The target is the addiction module toxin RelE from an unclassified Nostoc, or possibly one domain of it: MYKIEFSPKAERAFSKLSELVREKITLKIDNLTFDPRPPGVKKLKGGKNQYRIRVENYRILYTIEDSILLILIVDLGDRKEIYKNM

The starting binder is a nanobody (VHH) of 116 residues: QVQLQESGGGLVQPGGSLRLSCAASGDISRLNFKGWYRQSPGKQRELVATIHRRGVIIHVYSVKGRFTISRENAKNAWYLQMNSLKPEDTGVYYCHATDRSGQESWGQGTQVTVSS

Here is the predicted structure of the unmutated complex.
């Protein structure tokens, strides 16, 4: 089962979400601990096991380090914000 | 809406430890999030750590490896173990919870001062 960690950017973004959005995002992230590459995930080009998943209008950007069973949540935000920073 | 009360704050030297406790007036097992925020002088209140009812832990990166959040549902309480404290950890620490409807509850705050 994978361990979840958040980057400083992702933590700041998470703290600004409404409670309902935080709940939905957290449930999606919790499911990654059992299935880090779920249906509908997009693997990003040039990344080192870097992935993006969707929750409504929000996107979660994360990396997977399989050798230590670690998922790092790199960023999260609405669709426009995430694309702007990629 | 649960009522929250912090305890365990105080004055400690750099490198020291403190354990904060949050006591809740009701059943915490149904709360979505149970956590801690802090506010340093001249700064906005920031998330320190929170634990979701399903067990996912979220903490600010600056406390990674030094602070540990835990909960005891049977005692209606959650905790923040703070190790290797630094002067920048100084501030008022608030326990915080959200319920299933999205309503937030806050404690009154406990002062943590890290100073020689």

Residues are numbered sequentially along each chain, without an antibody numbering scheme. The site on the target is mostly helical, bordered by Glu5 and Phe6 on a strand. It combines nonpolar side chains, including Phe6 and Phe14, with an acidic stretch formed by Glu19, Glu23 and Asp30. However plausible they appear, the structures and binding effects described here are computed predictions, not measurements.

In the starting binder, CDR1 places Phe33 against the target's Phe14, Arg22 and Thr26, while Asn32 hydrogen-bonds to Glu19, as does Thr98 of CDR3. From CDR2, His52 and Arg53 engage the target's Glu23, Val56 rests on Thr26 and Asp30, and Ile58 meets Phe6 and Phe14. The framework residues Tyr61 and Lys64 reach the target's Pro8 and Glu5, respectively. All substitutions below are in the binder, and each variant is built on and compared with the running best.

Ile57→Leu, in CDR2, is predicted to be beneficial and is carried forward. Both isomers only graze the target's Ile4, so the contacts do not explain the gain.

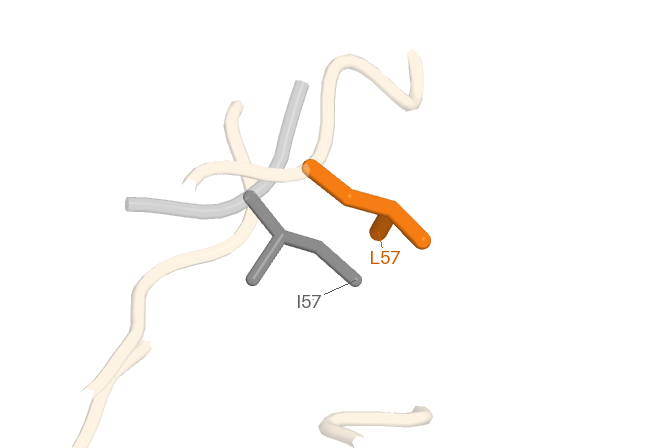
Ile57→Leu is shown with no target residue near enough to draw; in close-ups, the old side chain is gray, the new one orange and target residues blue. Only one of the repeated predictions is pictured each time, with dashes for its possible hydrogen bonds; only those that persist from model to model count as bonds in the text.

A variant combining Lys34→Gly, Leu57→Ile and Gly102→Tyr outperforms the running best in silico and replaces it. In CDR3, Gly102 scarcely reaches the target's Glu19, whereas Tyr102 lies against Glu19, Leu20 and Glu23. The pose shifts: binder Tyr37 gains a hydrogen bond to Arg22, His52 reaches Leu27, and Asn32 exchanges its hydrogen bonds for packing against Glu23. Since position 34 has no steady contact and position 57 is marginal, the new ring is the likeliest contributor, although this variant does not isolate it.

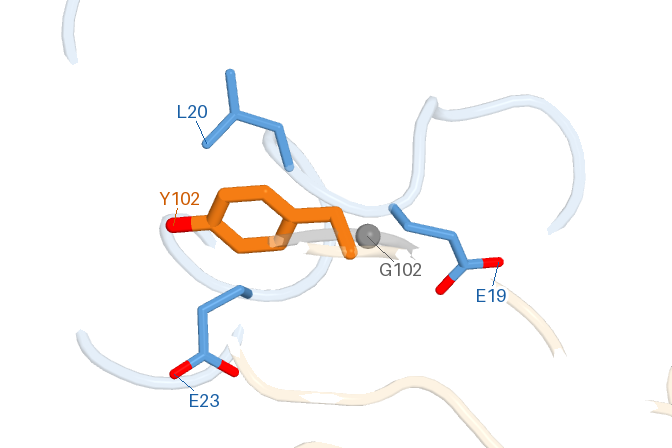
Gly102→Tyr is shown with target Glu19, Leu20 and Glu23, the old binder superposed on the new pose.

With Arg54→Asp, Thr98→Arg and Glu104→His, predicted binding is much weaker, and no reliable complex is modelled. In the running best, Arg54 forms a salt bridge with the target's Asp30, which aspartate would turn into a repulsion. A long arginine at position 98 could also disrupt threonine's hydrogen bond to Glu19. Removing the charge of Glu104 beside that same target glutamate seems favorable in principle, but any benefit is hidden in this combination.

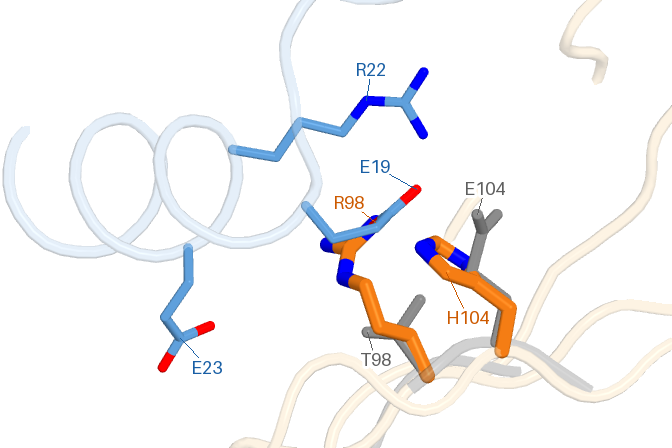
Thr98→Arg and Glu104→His are laid onto the earlier pose beside target Glu19, Arg22 and Glu23.

Pairing His52→Lys with Ile58→Met is predicted to be strongly deleterious. His52 hydrogen-bonds to the target's Glu23 while fitting against Thr26 and Leu27, and Ile58 covers Phe6 and Phe14. The variant cannot be placed with confidence, perhaps because flexible chains reproduce these fits poorly, even though lysine's charge suits the acidic surroundings.

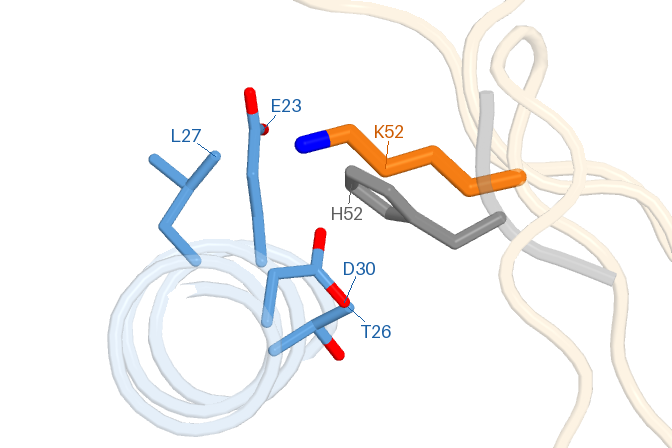
His52→Lys appears with target Glu23, Thr26, Leu27 and Asp30.

Phe33→Leu alone sharply decreases predicted affinity and leaves the binding mode uncertain. The phenyl ring sits among the target's Phe14, Arg22 and Thr26. Because leucine is also nonpolar, the loss suggests that this position needs the size or flat face of the ring as well as hydrophobicity.

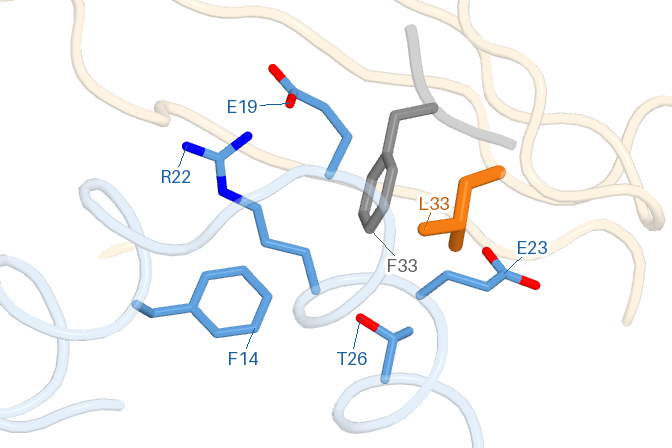
Phe33→Leu appears among target Phe14, Glu19, Arg22, Glu23 and Thr26.

The variant carrying Val56→Tyr and Ile57→Leu underperforms by a wide margin in silico, with no dependable pose. Val56 lies against the target's Thr26 and Asp30, where a much larger ring may not fit. Leucine at the peripheral position 57 was favorable earlier, which points toward the tyrosine, although the pose has since shifted.

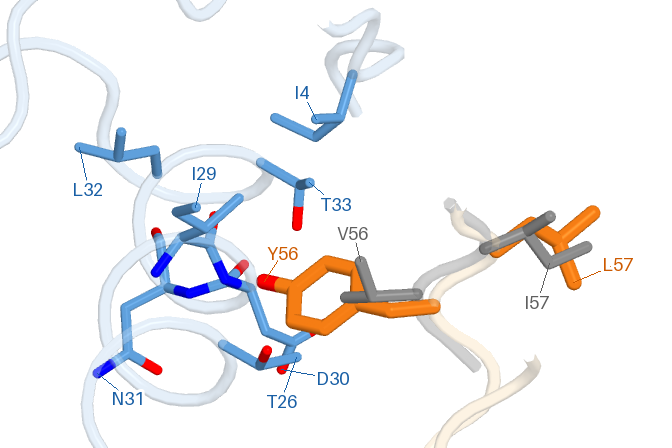
Val56→Tyr and Ile57→Leu are laid onto the earlier pose near target residues including Ile4, Thr26, Ile29 and Asp30.

Together, His52→Tyr, Ile57→Gly and Glu104→Asn make predicted binding far weaker. No clear docking arrangement emerges. Tyrosine may be too long to preserve histidine's hydrogen bond to the target's Glu23, and glycine may loosen CDR2. Neither effect can be separated from that of neutralizing position 104.

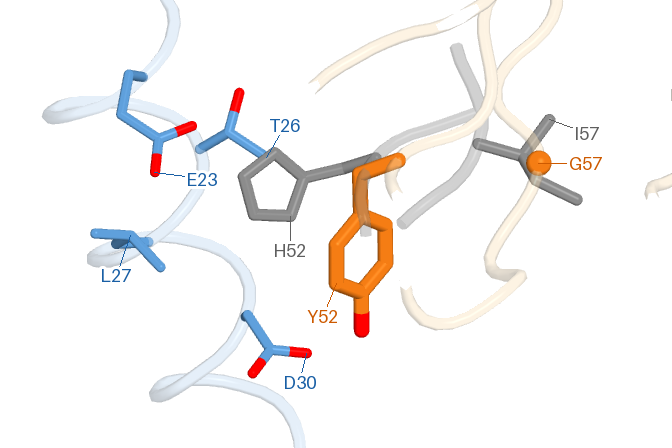
His52→Tyr and Ile57→Gly are superposed on the earlier pose with target Glu23, Thr26, Leu27 and Asp30.

Phe33→Asn is predicted to be highly deleterious, and the complex is again unresolved. A small polar amide is a poor replacement for a ring lying against the target's Phe14, Arg22 and Thr26. As with leucine, lost aromatic packing is the probable cause.

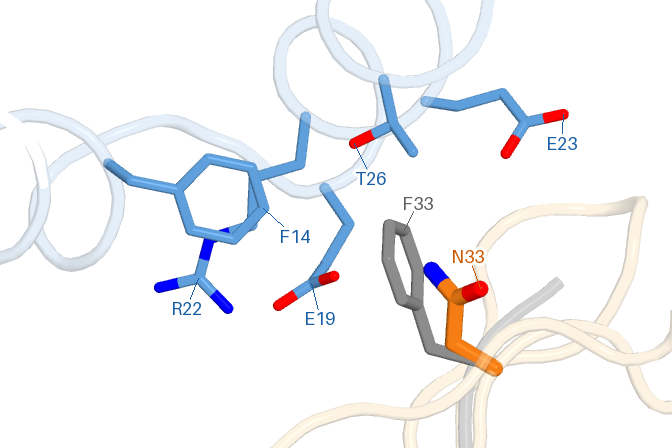
Phe33→Asn is set in the earlier pose among target Phe14, Glu19, Arg22, Glu23 and Thr26.

When Asn32→Arg, His96→Asn and Thr98→Tyr are introduced, predicted affinity decreases steeply. Beforehand, Asn32 rests on the target's Glu23, Thr98 hydrogen-bonds to Glu19, and His96 only brushes that residue. Bulky side chains at positions 32 and 98 may crowd the helix, but there is no trustworthy pose to confirm this.

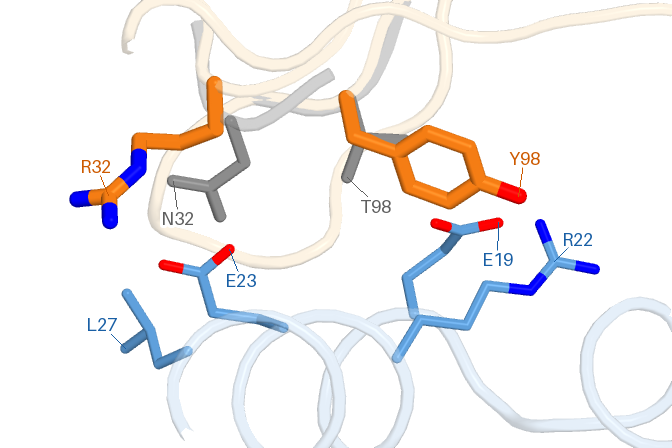
Thr98→Tyr and Asn32→Arg are laid onto the earlier pose with target Glu19, Arg22, Glu23 and Leu27.

With Gly34→Thr and Ile58→Trp, predicted affinity increases, and this variant becomes the running best. Trp58 keeps isoleucine's contacts with the target's Phe6 and Phe14, extends to Glu11 and Ser15, and hydrogen-bonds to the Glu11 backbone. Binder Phe33 and Tyr61 also gain packing against Glu23 and Glu11, respectively. An indole offers both a broad nonpolar face and an NH donor, which plausibly explains the gain. Thr34 makes no steady target contact, though an indirect contribution remains possible.

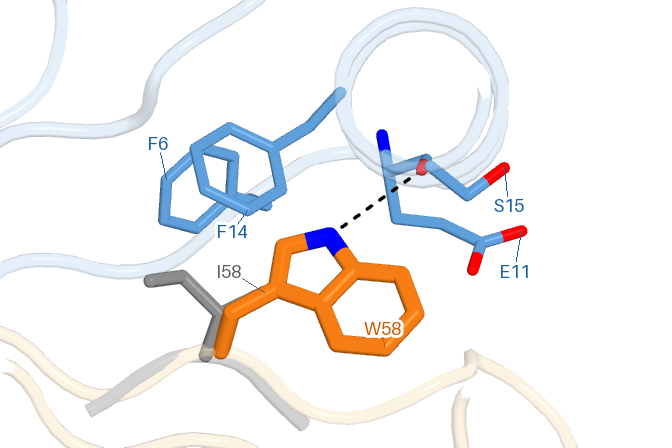
Ile58→Trp appears with target Phe6, Glu11, Phe14 and Ser15.

Arg53→Leu with Ile57→Ala greatly underperforms the running best in silico. The salt bridge from Arg53 to the target's Glu23 disappears, and leucine finds no lasting contact in its place. Packing is also lost between binder His52 and Leu27, and between binder Glu104 and Glu19. Ala57 skims the target's Phe6 much as isoleucine does, so the missing charge pair is the likelier cause.

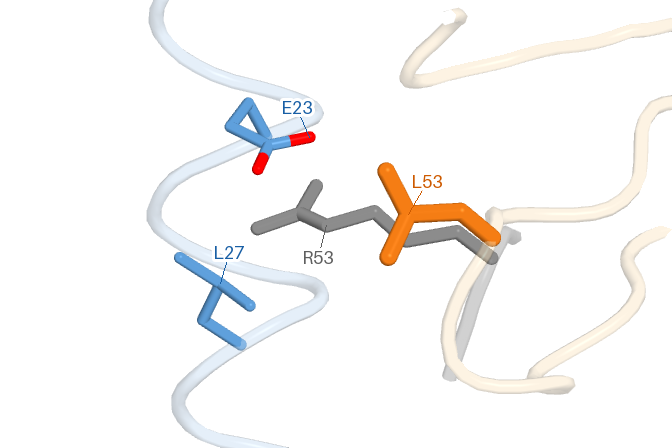
Arg53→Leu is shown beside target Glu23 and Leu27.

For His52→Asn alone, predicted binding is much weaker, and the binder has no well-defined placement. Asparagine can donate a hydrogen bond, but it is shorter than histidine and lacks the ring that fits against the target's Glu23, Thr26 and Leu27. This position appears to depend on shape and polarity together.

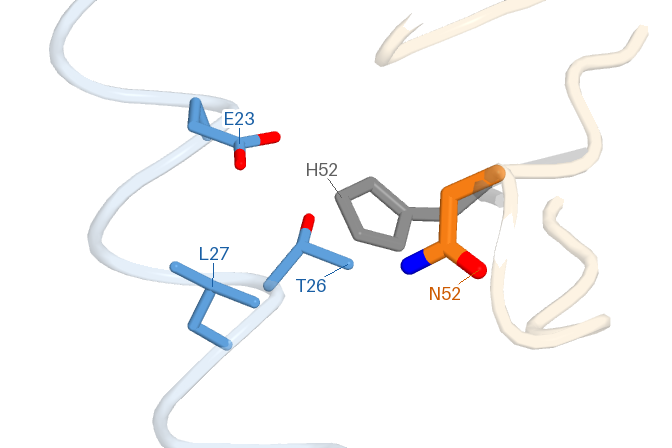
His52→Asn is set in the earlier pose with target Glu23, Thr26 and Leu27.

The combination of His52→Ser, Arg53→Tyr and Val56→Tyr is predicted to be severely deleterious. It replaces the CDR2 side chains that hydrogen-bond and pair with the target's Glu23, while adding bulk beside Thr26 and Asp30. Any of these changes could account for the absence of a credible pose.

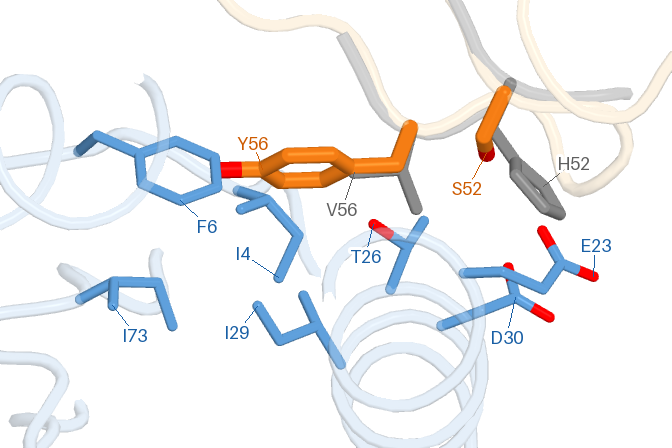
Val56→Tyr and His52→Ser are laid onto the earlier pose near target residues including Phe6, Glu23, Thr26 and Asp30.

Phe33→Leu together with Trp58→Val greatly decreases predicted affinity, and no convincing complex results. Both rings that meet the target's Phe14 are removed, and valine's side chain cannot hydrogen-bond to the Glu11 backbone. Given its earlier effect alone, Leu33 may suffice to explain the loss.

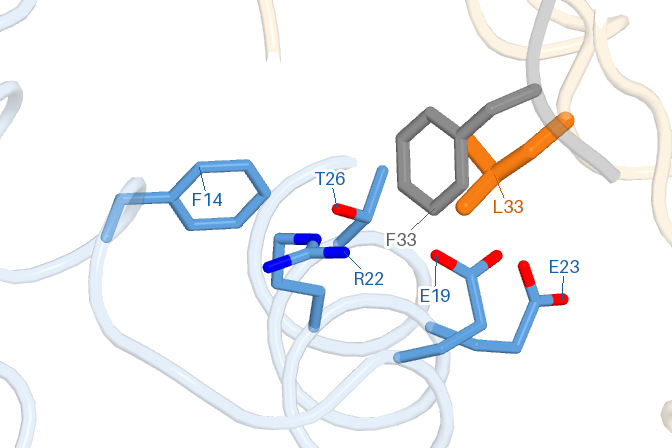
Phe33→Leu is shown with target Phe14, Glu19, Arg22, Glu23 and Thr26.

Arg53→Asn underperforms in silico. Asparagine has no steady target contact, so the salt bridge to Glu23 is lost, and the target's Leu27 now touches binder Arg54 instead of His52. The penalty is smaller than for the variant containing Leu53, but both suggest a need for arginine's reach and positive charge.

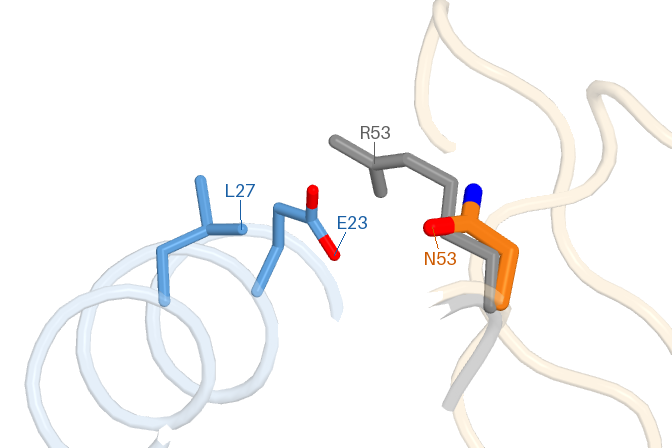
Arg53→Asn appears beside target Glu23 and Leu27.

A variant with His52→Gln, Val56→Tyr and Glu104→Arg shows far weaker predicted binding and no settled pose. Arg104 could in principle pair with the target's Glu19. However, it arrives with the loss of the histidine ring at the target's Glu23 and extra bulk near Thr26, so its own effect is unknown.

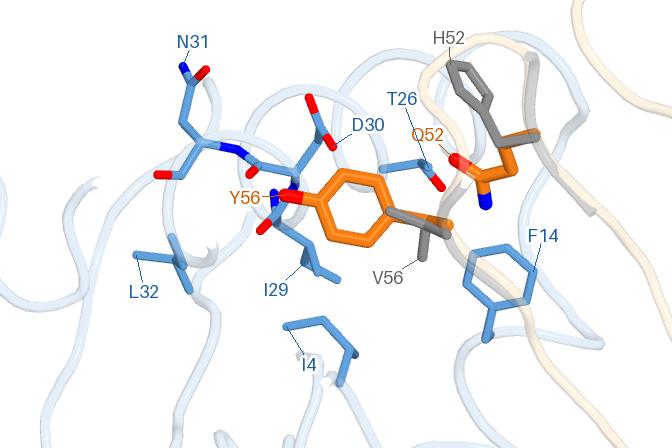
His52→Gln and Val56→Tyr are superposed on the earlier pose near target residues including Phe14, Thr26, Ile29 and Asp30.

Trp58→Ile and Tyr102→Gly, which restore two starting residues, are predicted to be strongly deleterious together. Ile58 still meets the target's Phe6 and Phe14 but gives up Glu11 and Ser15, while Gly102 retains only a glancing contact with Glu19. The pose shifts, and binder Tyr37 loses its hydrogen bond to Arg22 as Asn32 regains one to Glu19. Because Thr34 is unchanged, this supports the joint value of the two aromatic residues without ranking them.

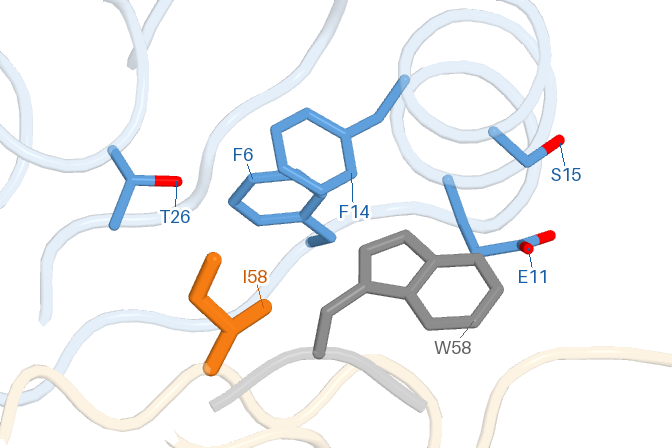
Trp58→Ile is shown with target Phe6, Glu11, Phe14, Ser15 and Thr26.

Thr98→Ile decreases predicted affinity. Both side chains lie against the target's Glu19, and threonine's earlier hydrogen bond is no longer evident in the running best. Elsewhere, binder His52 loses contact with Leu27, and Lys64 gains a hydrogen bond to the Phe6 backbone. A small polar residue may suit the neighboring carboxylate better, but the contacts give no clear explanation.

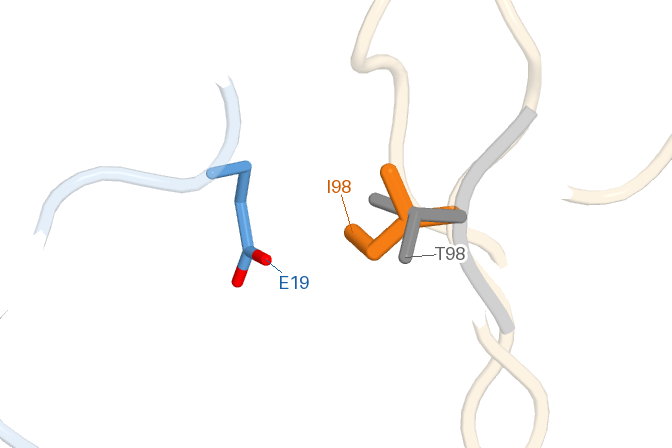
Thr98→Ile appears beside target Glu19.

The best design overall carries Lys34→Thr, Ile58→Trp and Gly102→Tyr relative to the start, which it far outperforms in silico, and its interface is modelled with confidence: QVQLQESGGGLVQPGGSLRLSCAASGDISRLNFTGWYRQSPGKQRELVATIHRRGVIWHVYSVKGRFTISRENAKNAWYLQMNSLKPEDTGVYYCHATDRSYQESWGQGTQVTVSS

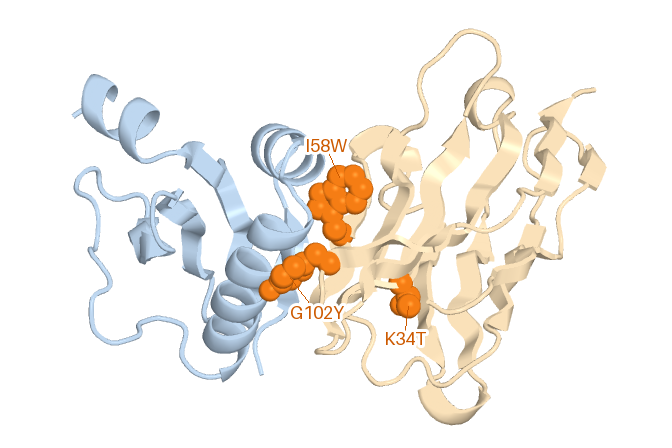
The whole final complex is shown with the target pale blue, the binder pale orange and the side chains that differ from the start as orange spheres.

Against this target, the predictions favor a binder that combines broad aromatic packing with well-placed partners for the acidic helix. The preferred aromatic residues are Phe33 against the target's Phe14, Arg22 and Thr26, Trp58 across Phe6 and Phe14 with a hydrogen bond to the Glu11 backbone, and Tyr102 over Glu19, Leu20 and Glu23. The target's Glu23 is best served by the compact, hydrogen-bonding ring of His52 and the positive charge of Arg53, and its Glu19 by a small polar residue such as Thr98. Binder Arg54 and a compact Val56 beside the target's Asp30 also seem worth keeping, although that evidence comes only from combined substitutions.

The predictions disfavor smaller, nonaromatic residues at binder position 33, replacement of His52, neutral residues at 53 and, less certainly, added bulk at 56 or 98. Positions 34 and 57 contribute little direct contact, and whether it helps to relieve the like charges of binder Glu104 and target Glu19 remains open.